Side-chain requirements for a minibinder against an XRE-family helix-turn-helix domain

The surface covered by the binder combined an arginine-rich helix, a short loop and part of the preceding helix. It belonged to a transcriptional regulator from Pseudomonadota with an XRE-family helix-turn-helix domain, and the sequence used may represent only one domain of that protein. The binder was a three-helix miniprotein of 65 residues.

Target sequence: MILTLQDHLTELGERIRARRVALNLTQQAASIKAGVAYRTWRRMEGEGRASIDDLVRAAIALRCDDGIEALFPAMVARCMDDLLAQQRLAARTSRKPQRASGSRSRKPT

Starting binder sequence: SEEEEIQAGMEFLMDLYEKYKAELGPEEGFRAAAAELRKNYNADYPEDRAEAEEVIRRVEEILAQ

Backbone model:
């Protein structure tokens, strides 16, 4: 089943409510902790509608802001950095990954 | 309800006022508290802006007593 935009917004609001309840916060206490109006908090839970700023404030208040990084991970930049680092290492050293490794093992003697 | 939302906003504004009053005195403290309260409402929704102004008006009325 394909989820619509509205399905995602509804689920997001329900997740915000569930996290708030798990933290034993009333809606008013959560809104104060996040620095948003109570009406704004109620809209987030009931409709899943928020400005980006208010959504991030809610995530911080509910200790979920690390989930924002997981939503848009920096995968392309990380891969490119890894490739460039490998190219620079190979250009500077002529030795090779030999043995590398392995040695842990190892005491061969 | 709308009345519950207004009462929650009034409590929030009173907490801000106590903080800013200690720093800036009652007149400037209230102006700073009201300015921060307005930022906590989502300005993209006219009804949210109207609720913020009603909250401010009601707290002003209480403080004037």
């Amino acid at each position: 089943m394909i989820l619509t935009l509205q399905d995602h917004l509804t689920e997001l609001g329900e997740r915000i409510r569930a996290r708030r309840v798990a933290l034993n916060l009333t809606q008013q206490a959560a809104s104060i902790k996040a620095g948003v109006a109570y009406r704004t908090w109620r809209r987030m839970e009931g409709e899943g509608r928020a400005s980006i700023d208010d959504l991030v404030r809610a995530a911080i208040a509910l200790r979920c802001d690390d989930g924002i990084e997981a939503l848009f991970p920096a995968m392309v930049a990380r891969c490119m950095d890894d490739l460039l680092a490998q190219q620079r290492l190979a250009a500077r050293t002529s030795r090779k990954p030999q043995r590398a490794s392995g040695s842990r093992s190892r005491k061969p003697t | 309800s709308e009345e519950e939302e207004i009462q929650a906003g009034m409590e929030f504004l009173m907490d801000l006022y106590e903080k800013y009053k200690a720093e800036l005195g009652p007149e400037e403290g209230f102006r700073a508290a009201a300015a921060e309260l307005r930022k906590n409402y989502n300005a993209d929704y006219p009804e949210d802006r109207a609720e913020a102004e009603e909250v401010i008006r009601r707290v002003e009325e209480i403080l004037a007593q």

All structures and effects on binding reported here came from computation rather than experiment. Each design was compared with the parent sequence, meaning the best design obtained up to that point.

1. Glu5Lys, in the first helix of the binder, was predicted to diminish binding. Glu5 had lain against target Arg39 and Arg42 and formed salt bridges with them, whereas the lysine variant could not be placed reliably on the target. The charge reversal probably turned attraction into repulsion, and the starting sequence was kept.

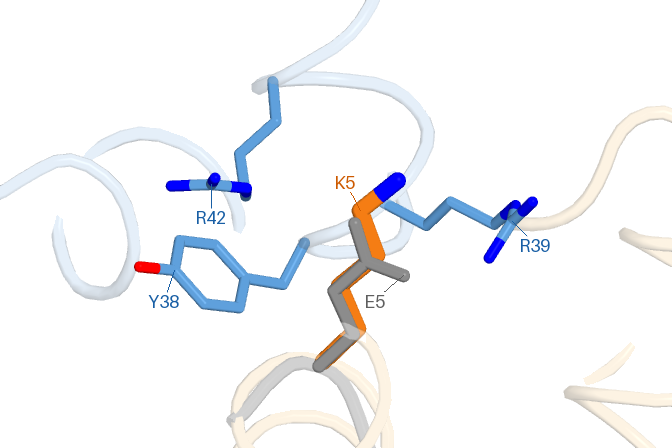
Binder substitution Glu5Lys overlaid on the parent pose, with the old side chain in gray, the new one in orange and target Tyr38, Arg39 and Arg42 in blue. The close-ups each come from a single predicted structure, whose polar contacts are dashed; the text goes by what most predictions agree on, which may be fewer bonds.

2. The design combining Lys39Arg and Asn40Arg in the second helix underperformed in silico. Binder Lys39 had made no persistent contact, while Asn40 had rested on target Val36 and Ala37, sharing a backbone hydrogen bond with the latter. No dependable binding mode emerged for the variant, so the contacts did not show which substitution was responsible.

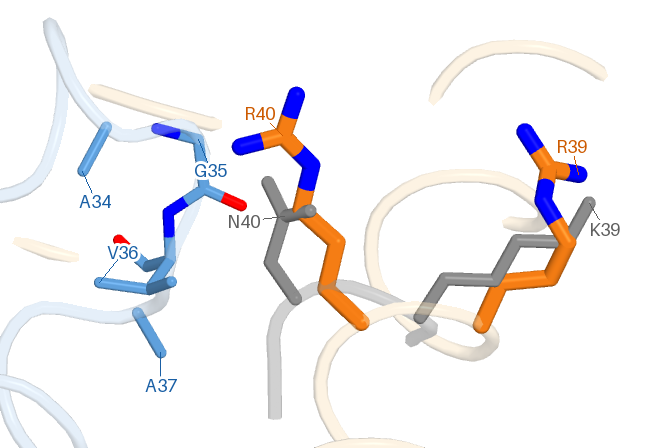
Binder Lys39Arg and Asn40Arg overlaid on the parent pose beside target Ala34, Gly35, Val36 and Ala37.

3. For Asn40Trp together with Tyr45Glu, in the binder's second helix and the following loop, the predicted effect was negative. In the parent sequence, Asn40 met the target loop and Tyr45 lay against target Arg43; in the variant, the binder's position was uncertain. The bulky indole may have fitted poorly, or an acid may have been unsuitable at position 45, but these effects were not separated.

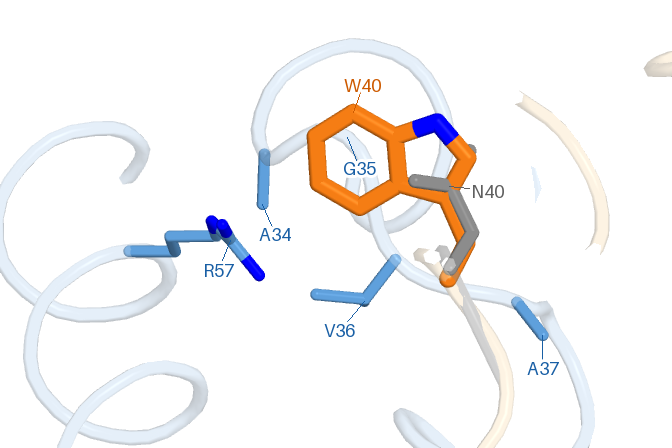
Binder Asn40Trp superimposed on the parent pose near target Gly35, Val36, Ala37 and Arg57.

4. Glu4Ile in the first helix, paired with Glu51Asp in the third, was predicted to be deleterious. Binder Glu4 had only grazed target Tyr38, whereas Glu51 had formed a salt bridge with target Arg39. The variant gave no well-defined complex. Aspartate keeps the charge but has less reach, and isoleucine removes an acid facing a basic surface, so either could have contributed.

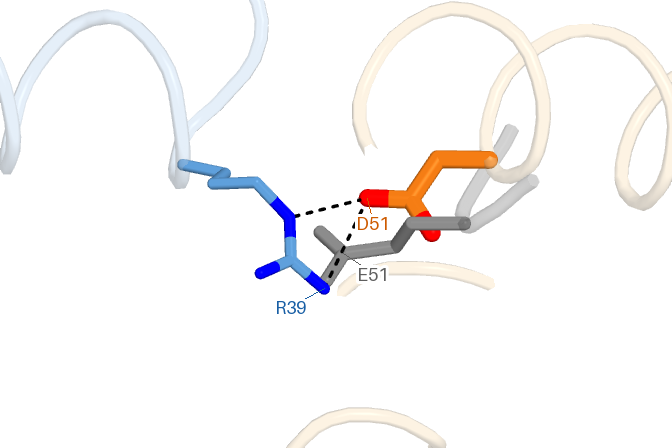
Binder Glu51Asp beside target Arg39.

5. A design carrying Glu47Arg and Asp48Glu in the third helix was expected to be a weaker binder. Binder Glu47 had touched target Arg39, and Asp48 had paired with the charges of target Arg39 and Arg43. The new arrangement could not be modelled with confidence. An added arginine was plausibly repelled here, although lengthening the acid at position 48 may also have disturbed its salt bridges.

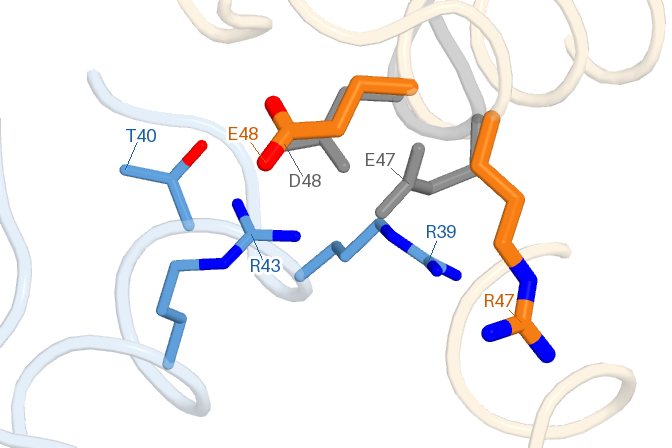
Binder Glu47Arg and Asp48Glu overlaid on the parent pose with target Arg39, Thr40 and Arg43.

6. Phe12Gln in the first helix and Asn40Arg in the second were together predicted to boost binding greatly. Binder Phe12 had made only marginal contact with target Ile32. Gln12 sat against that residue and hydrogen-bonded to target Ser31 and the backbone of Val36. Binder Arg40 preserved the contacts of the asparagine, extended them to target Gly35 and added a hydrogen bond from its backbone to target Thr40. The backbone of binder Ala8 also gained a hydrogen bond to target Gln28. Glutamine appeared to satisfy polar groups that a phenyl ring could not, while the long arginine covered more of the loop, but neither could be credited alone. Both entered the parent sequence.

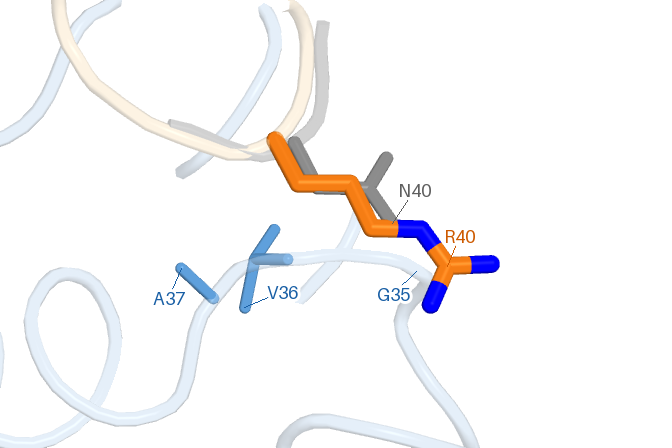
Binder Asn40Arg against target Gly35, Val36 and Ala37.

7. The predicted effect of Tyr41Trp, in the loop after the binder's second helix, was strongly negative. Tyr41 had rested on target Ala37, and with tryptophan no reliable placement was found. Since neighbouring binder Arg40 met Ala37 backbone to backbone, there may have been little room for a larger ring system.

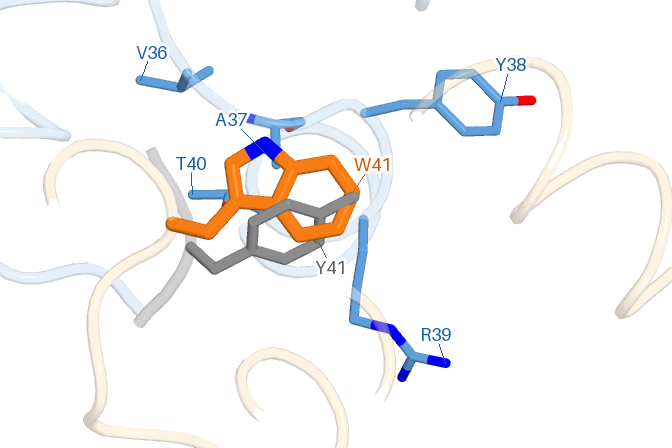
Binder Tyr41Trp superimposed on the parent pose alongside target residues Val36 to Thr40.

8. With Glu5Phe in the first helix, the design outperformed the parent sequence in silico. Binder Glu5 had contacted target Tyr38 and formed salt bridges with target Arg39 and Arg42; Phe5 instead lay against these side chains. New salt bridges joined binder Glu2 to target Arg39, binder Glu4 to target Arg42 and binder Glu47 to target Arg43, although binder Asp48 lost its bridge to target Arg39. Aromatic rings pack well against tyrosine and the flat ends of arginines, and the surrounding acids apparently took over the charge pairing. Phe5 was carried forward.

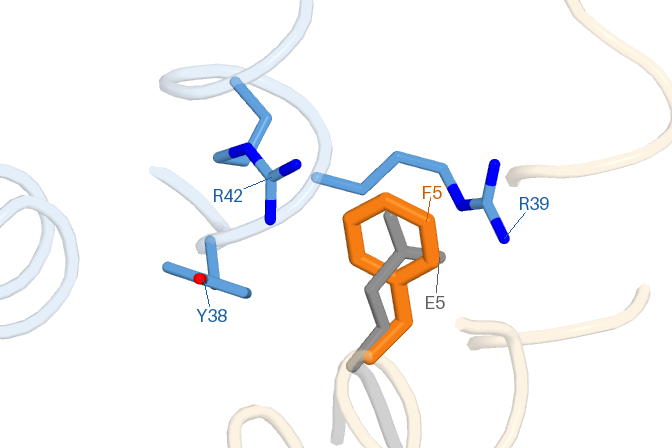
Binder Glu5Phe among target Tyr38, Arg39 and Arg42.

9. Gln12Tyr combined with Arg40Leu was predicted to diminish binding sharply. Binder Tyr12 still touched target Ile32 but lacked the hydrogen bonds that Gln12 made in the parent sequence to target Gln28, Ser31 and the Val36 backbone. Binder Leu40 retained the contacts with target Gly35, Val36 and Ala37 but lost the bond to Thr40, and the bond from binder Ala8 to target Gln28 also disappeared. Because packing largely survived, the missing hydrogen bonds were the likeliest cause, though the share of each substitution was unknown.

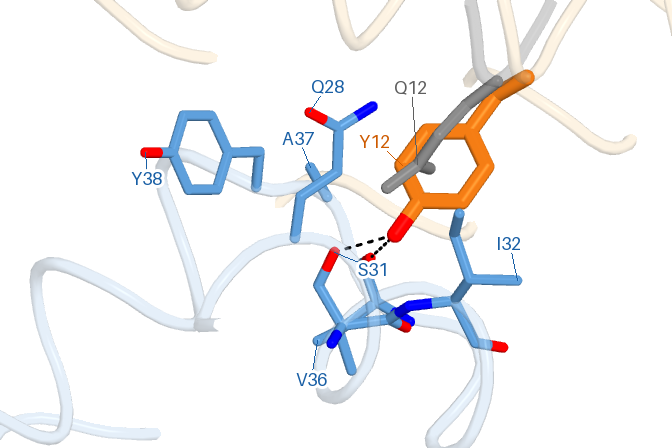
Binder Gln12Tyr near target Gln28, Ser31, Ile32 and Val36.

10. The Glu11Asn design, altered in the first helix, was expected to be a much weaker binder. Glu11 had hydrogen-bonded to target Gln28, whereas the shorter, neutral asparagine found no lasting partner. The binder shifted, losing the salt bridge from its Glu4 to target Arg42, the hydrogen bond from its Ala8 to target Gln28 and the packing of its Arg40 against target Ala37. The size of the penalty probably reflected this wider rearrangement.

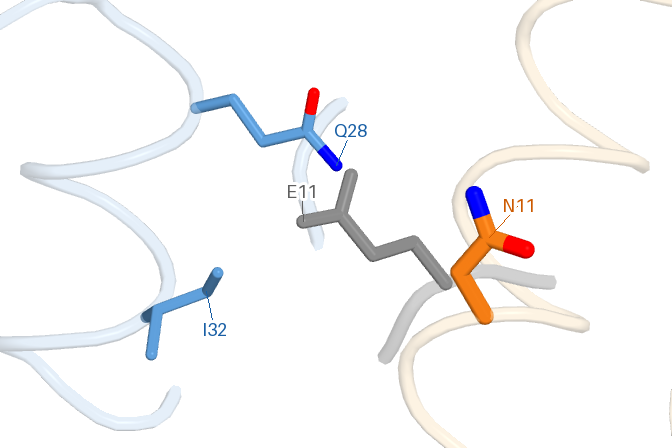
Binder Glu11Asn beside target Gln28 and Ile32.

11. Glu4Ile, this time alone, was predicted to be highly deleterious. In the parent sequence, binder Glu4 now lay against target Tyr38, hydrogen-bonded to it and formed a salt bridge with target Arg42. Isoleucine could supply neither polar interaction, which may explain why the variant had no well-defined position on the target.

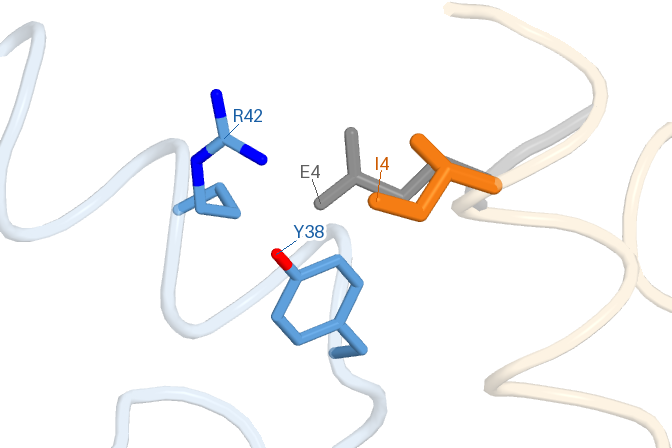
Binder Glu4Ile overlaid on the parent pose with target Tyr38 and Arg42.

12. Glu11Ala and Tyr45Asp, introduced together, underperformed in silico. Binder Ala11 only brushed target Gln28, without the former hydrogen bond, and Asp45 scarcely reached target Arg43, where the tyrosine had rested. Binder Glu47 also lost its contacts with target Arg39 and Arg43. Both new side chains were probably too short to replace the old interactions. The penalty was smaller than for Glu11Asn, suggesting that the missing bond to Gln28 did not wholly explain that earlier result.

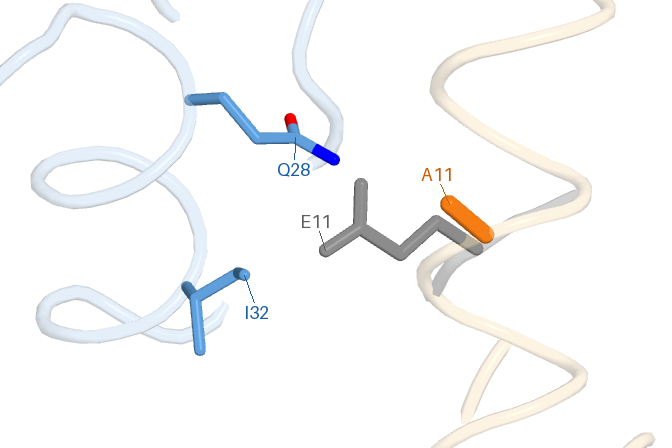
Binder Glu11Ala beside target Gln28 and Ile32.

13. Glu51Leu, in the third helix, had a strongly negative predicted effect. Binder Glu51 had lain along target Arg39 and paired with its charge, and the leucine variant yielded no trustworthy model of the complex. A hydrophobic side chain of similar size apparently could not stand in for the salt bridge.

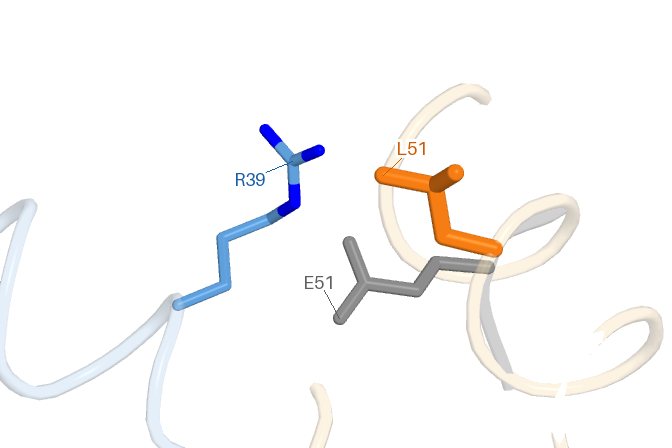
Binder Glu51Leu superimposed on the parent pose next to target Arg39.

14. Glu2Arg, near the start of the first helix, was predicted to diminish binding greatly. Binder Glu2 had formed a salt bridge with target Arg39, and after the substitution the binding mode was unresolved. As with Glu5Lys, a positive charge facing this arginine was probably repelled.

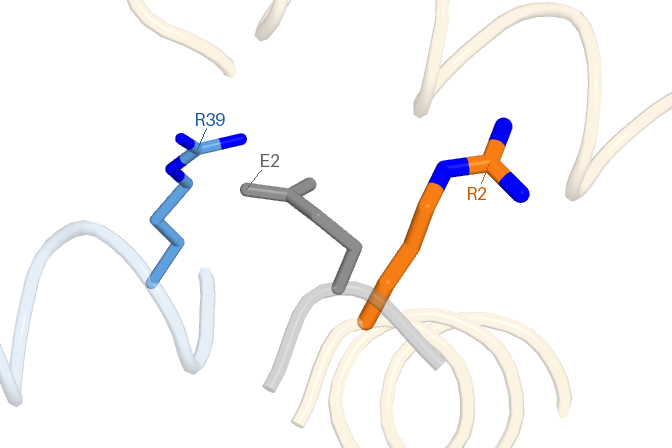
Binder Glu2Arg near target Arg39.

15. The loop substitution Tyr45Leu was predicted to be approximately neutral. Binder Leu45 made only slight contact with target Arg43, against which the tyrosine had packed, and binder Glu47 lost its contact with target Arg39 and its salt bridge to Arg43. These interactions therefore seemed dispensable, implying that their loss was not the main fault in design 12. The parent sequence retained Tyr45.

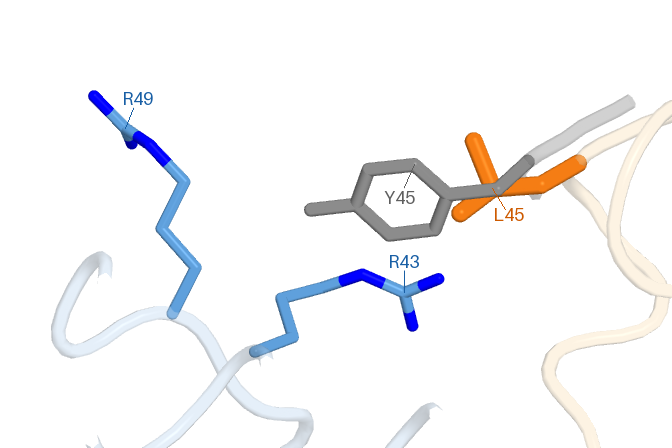
Binder Tyr45Leu with target Arg43 and Arg49.

16. The design bearing Phe5Glu and Ala8Tyr in the first helix underperformed in silico by a wide margin. Binder Glu5 recovered its salt bridges with target Arg39 and Arg42, and binder Asp48 again paired with target Arg39. However, binder Glu2 lost its salt bridge and Glu4 lost its hold on target Tyr38. Binder Tyr8 touched target Gln28 and Tyr38 but lacked the backbone hydrogen bond that Ala8 had made to Gln28. Reversing Glu5Phe presumably accounted for part of the decline, and bulk at position 8 may have added to it by hindering the close approach of the helix.

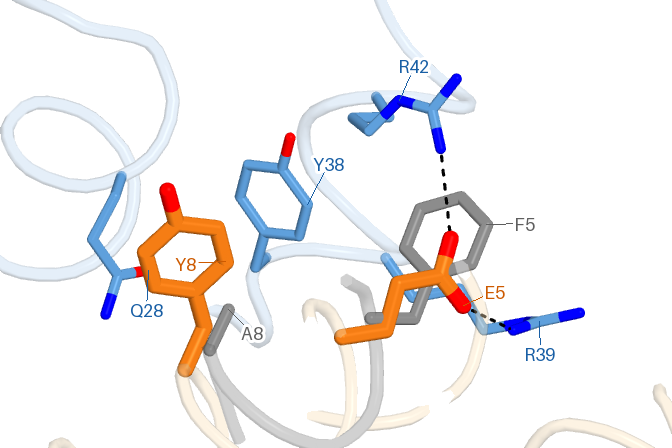
Binder Phe5Glu and Ala8Tyr with target Gln28, Tyr38, Arg39 and Arg42.

17. Lys39Arg, alone in the second helix, was predicted to be beneficial. Binder Lys39 had lacked a stable partner, whereas the arginine hydrogen-bonded to the backbone of target Gly35. This bond apparently outweighed both the nearby like charge of target Arg57 and the loss of binder Glu47's contacts with target Arg39 and Arg43. Arginines at binder positions 39 and 40 had underperformed in design 2, so their value probably depended on Gln12, Phe5 or both. The substitution was retained.

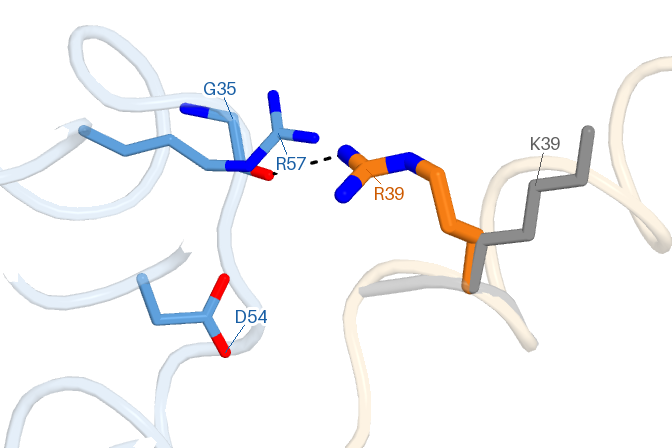
Binder Lys39Arg near target Gly35, Asp54 and Arg57.

The best design overall was design 17, which carried Glu5Phe, Phe12Gln, Lys39Arg and Asn40Arg. Its interface was modelled with confidence, and it was expected to be a much stronger binder than the starting design.

Final binder sequence: SEEEFIQAGMEQLMDLYEKYKAELGPEEGFRAAAAELRRRYNADYPEDRAEAEEVIRRVEEILAQ

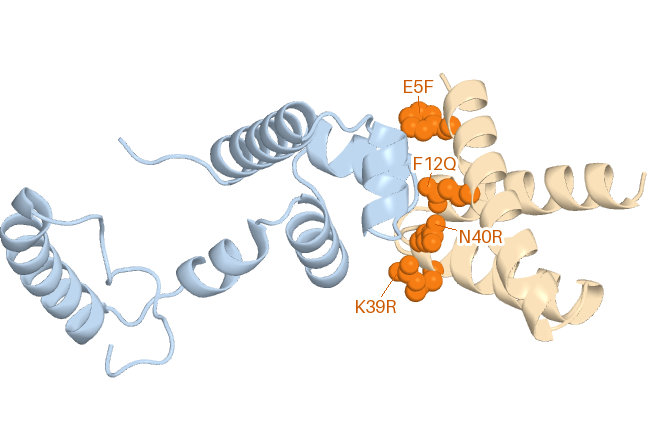
The whole final complex, with the target in pale blue, the binder in pale orange and the side chains that differ from the start as orange spheres.

Taken together, the predictions favored a binder that met target Tyr38, Arg39 and Arg42 with an aromatic ring surrounded by acids: phenylalanine at binder position 5 and glutamates at positions 2, 4 and 51. Around target Gln28 and Ser31, they favored a small residue and polar neighbours, namely binder Ala8, Glu11 and Gln12. The target loop from Gly35 to Ala37 was best served by hydrogen bonds to its backbone, from binder Gln12, Arg39 and the main chain of Arg40, with binder Tyr41 alongside. The preferences at positions 8, 12 and 40 rested only on paired substitutions, and the contacts of binder Tyr45 and Glu47 appeared to matter little.

The predictions disfavored positive charges facing target Arg39, aliphatic replacements for binder Glu4 or Glu51, shorter side chains at position 11, tryptophan at position 41 and, less certainly, aromatic rings at positions 8 and 12. Exchanging salt bridges for packing was favored only at position 5, where nearby binder acids could pair with the same target arginines.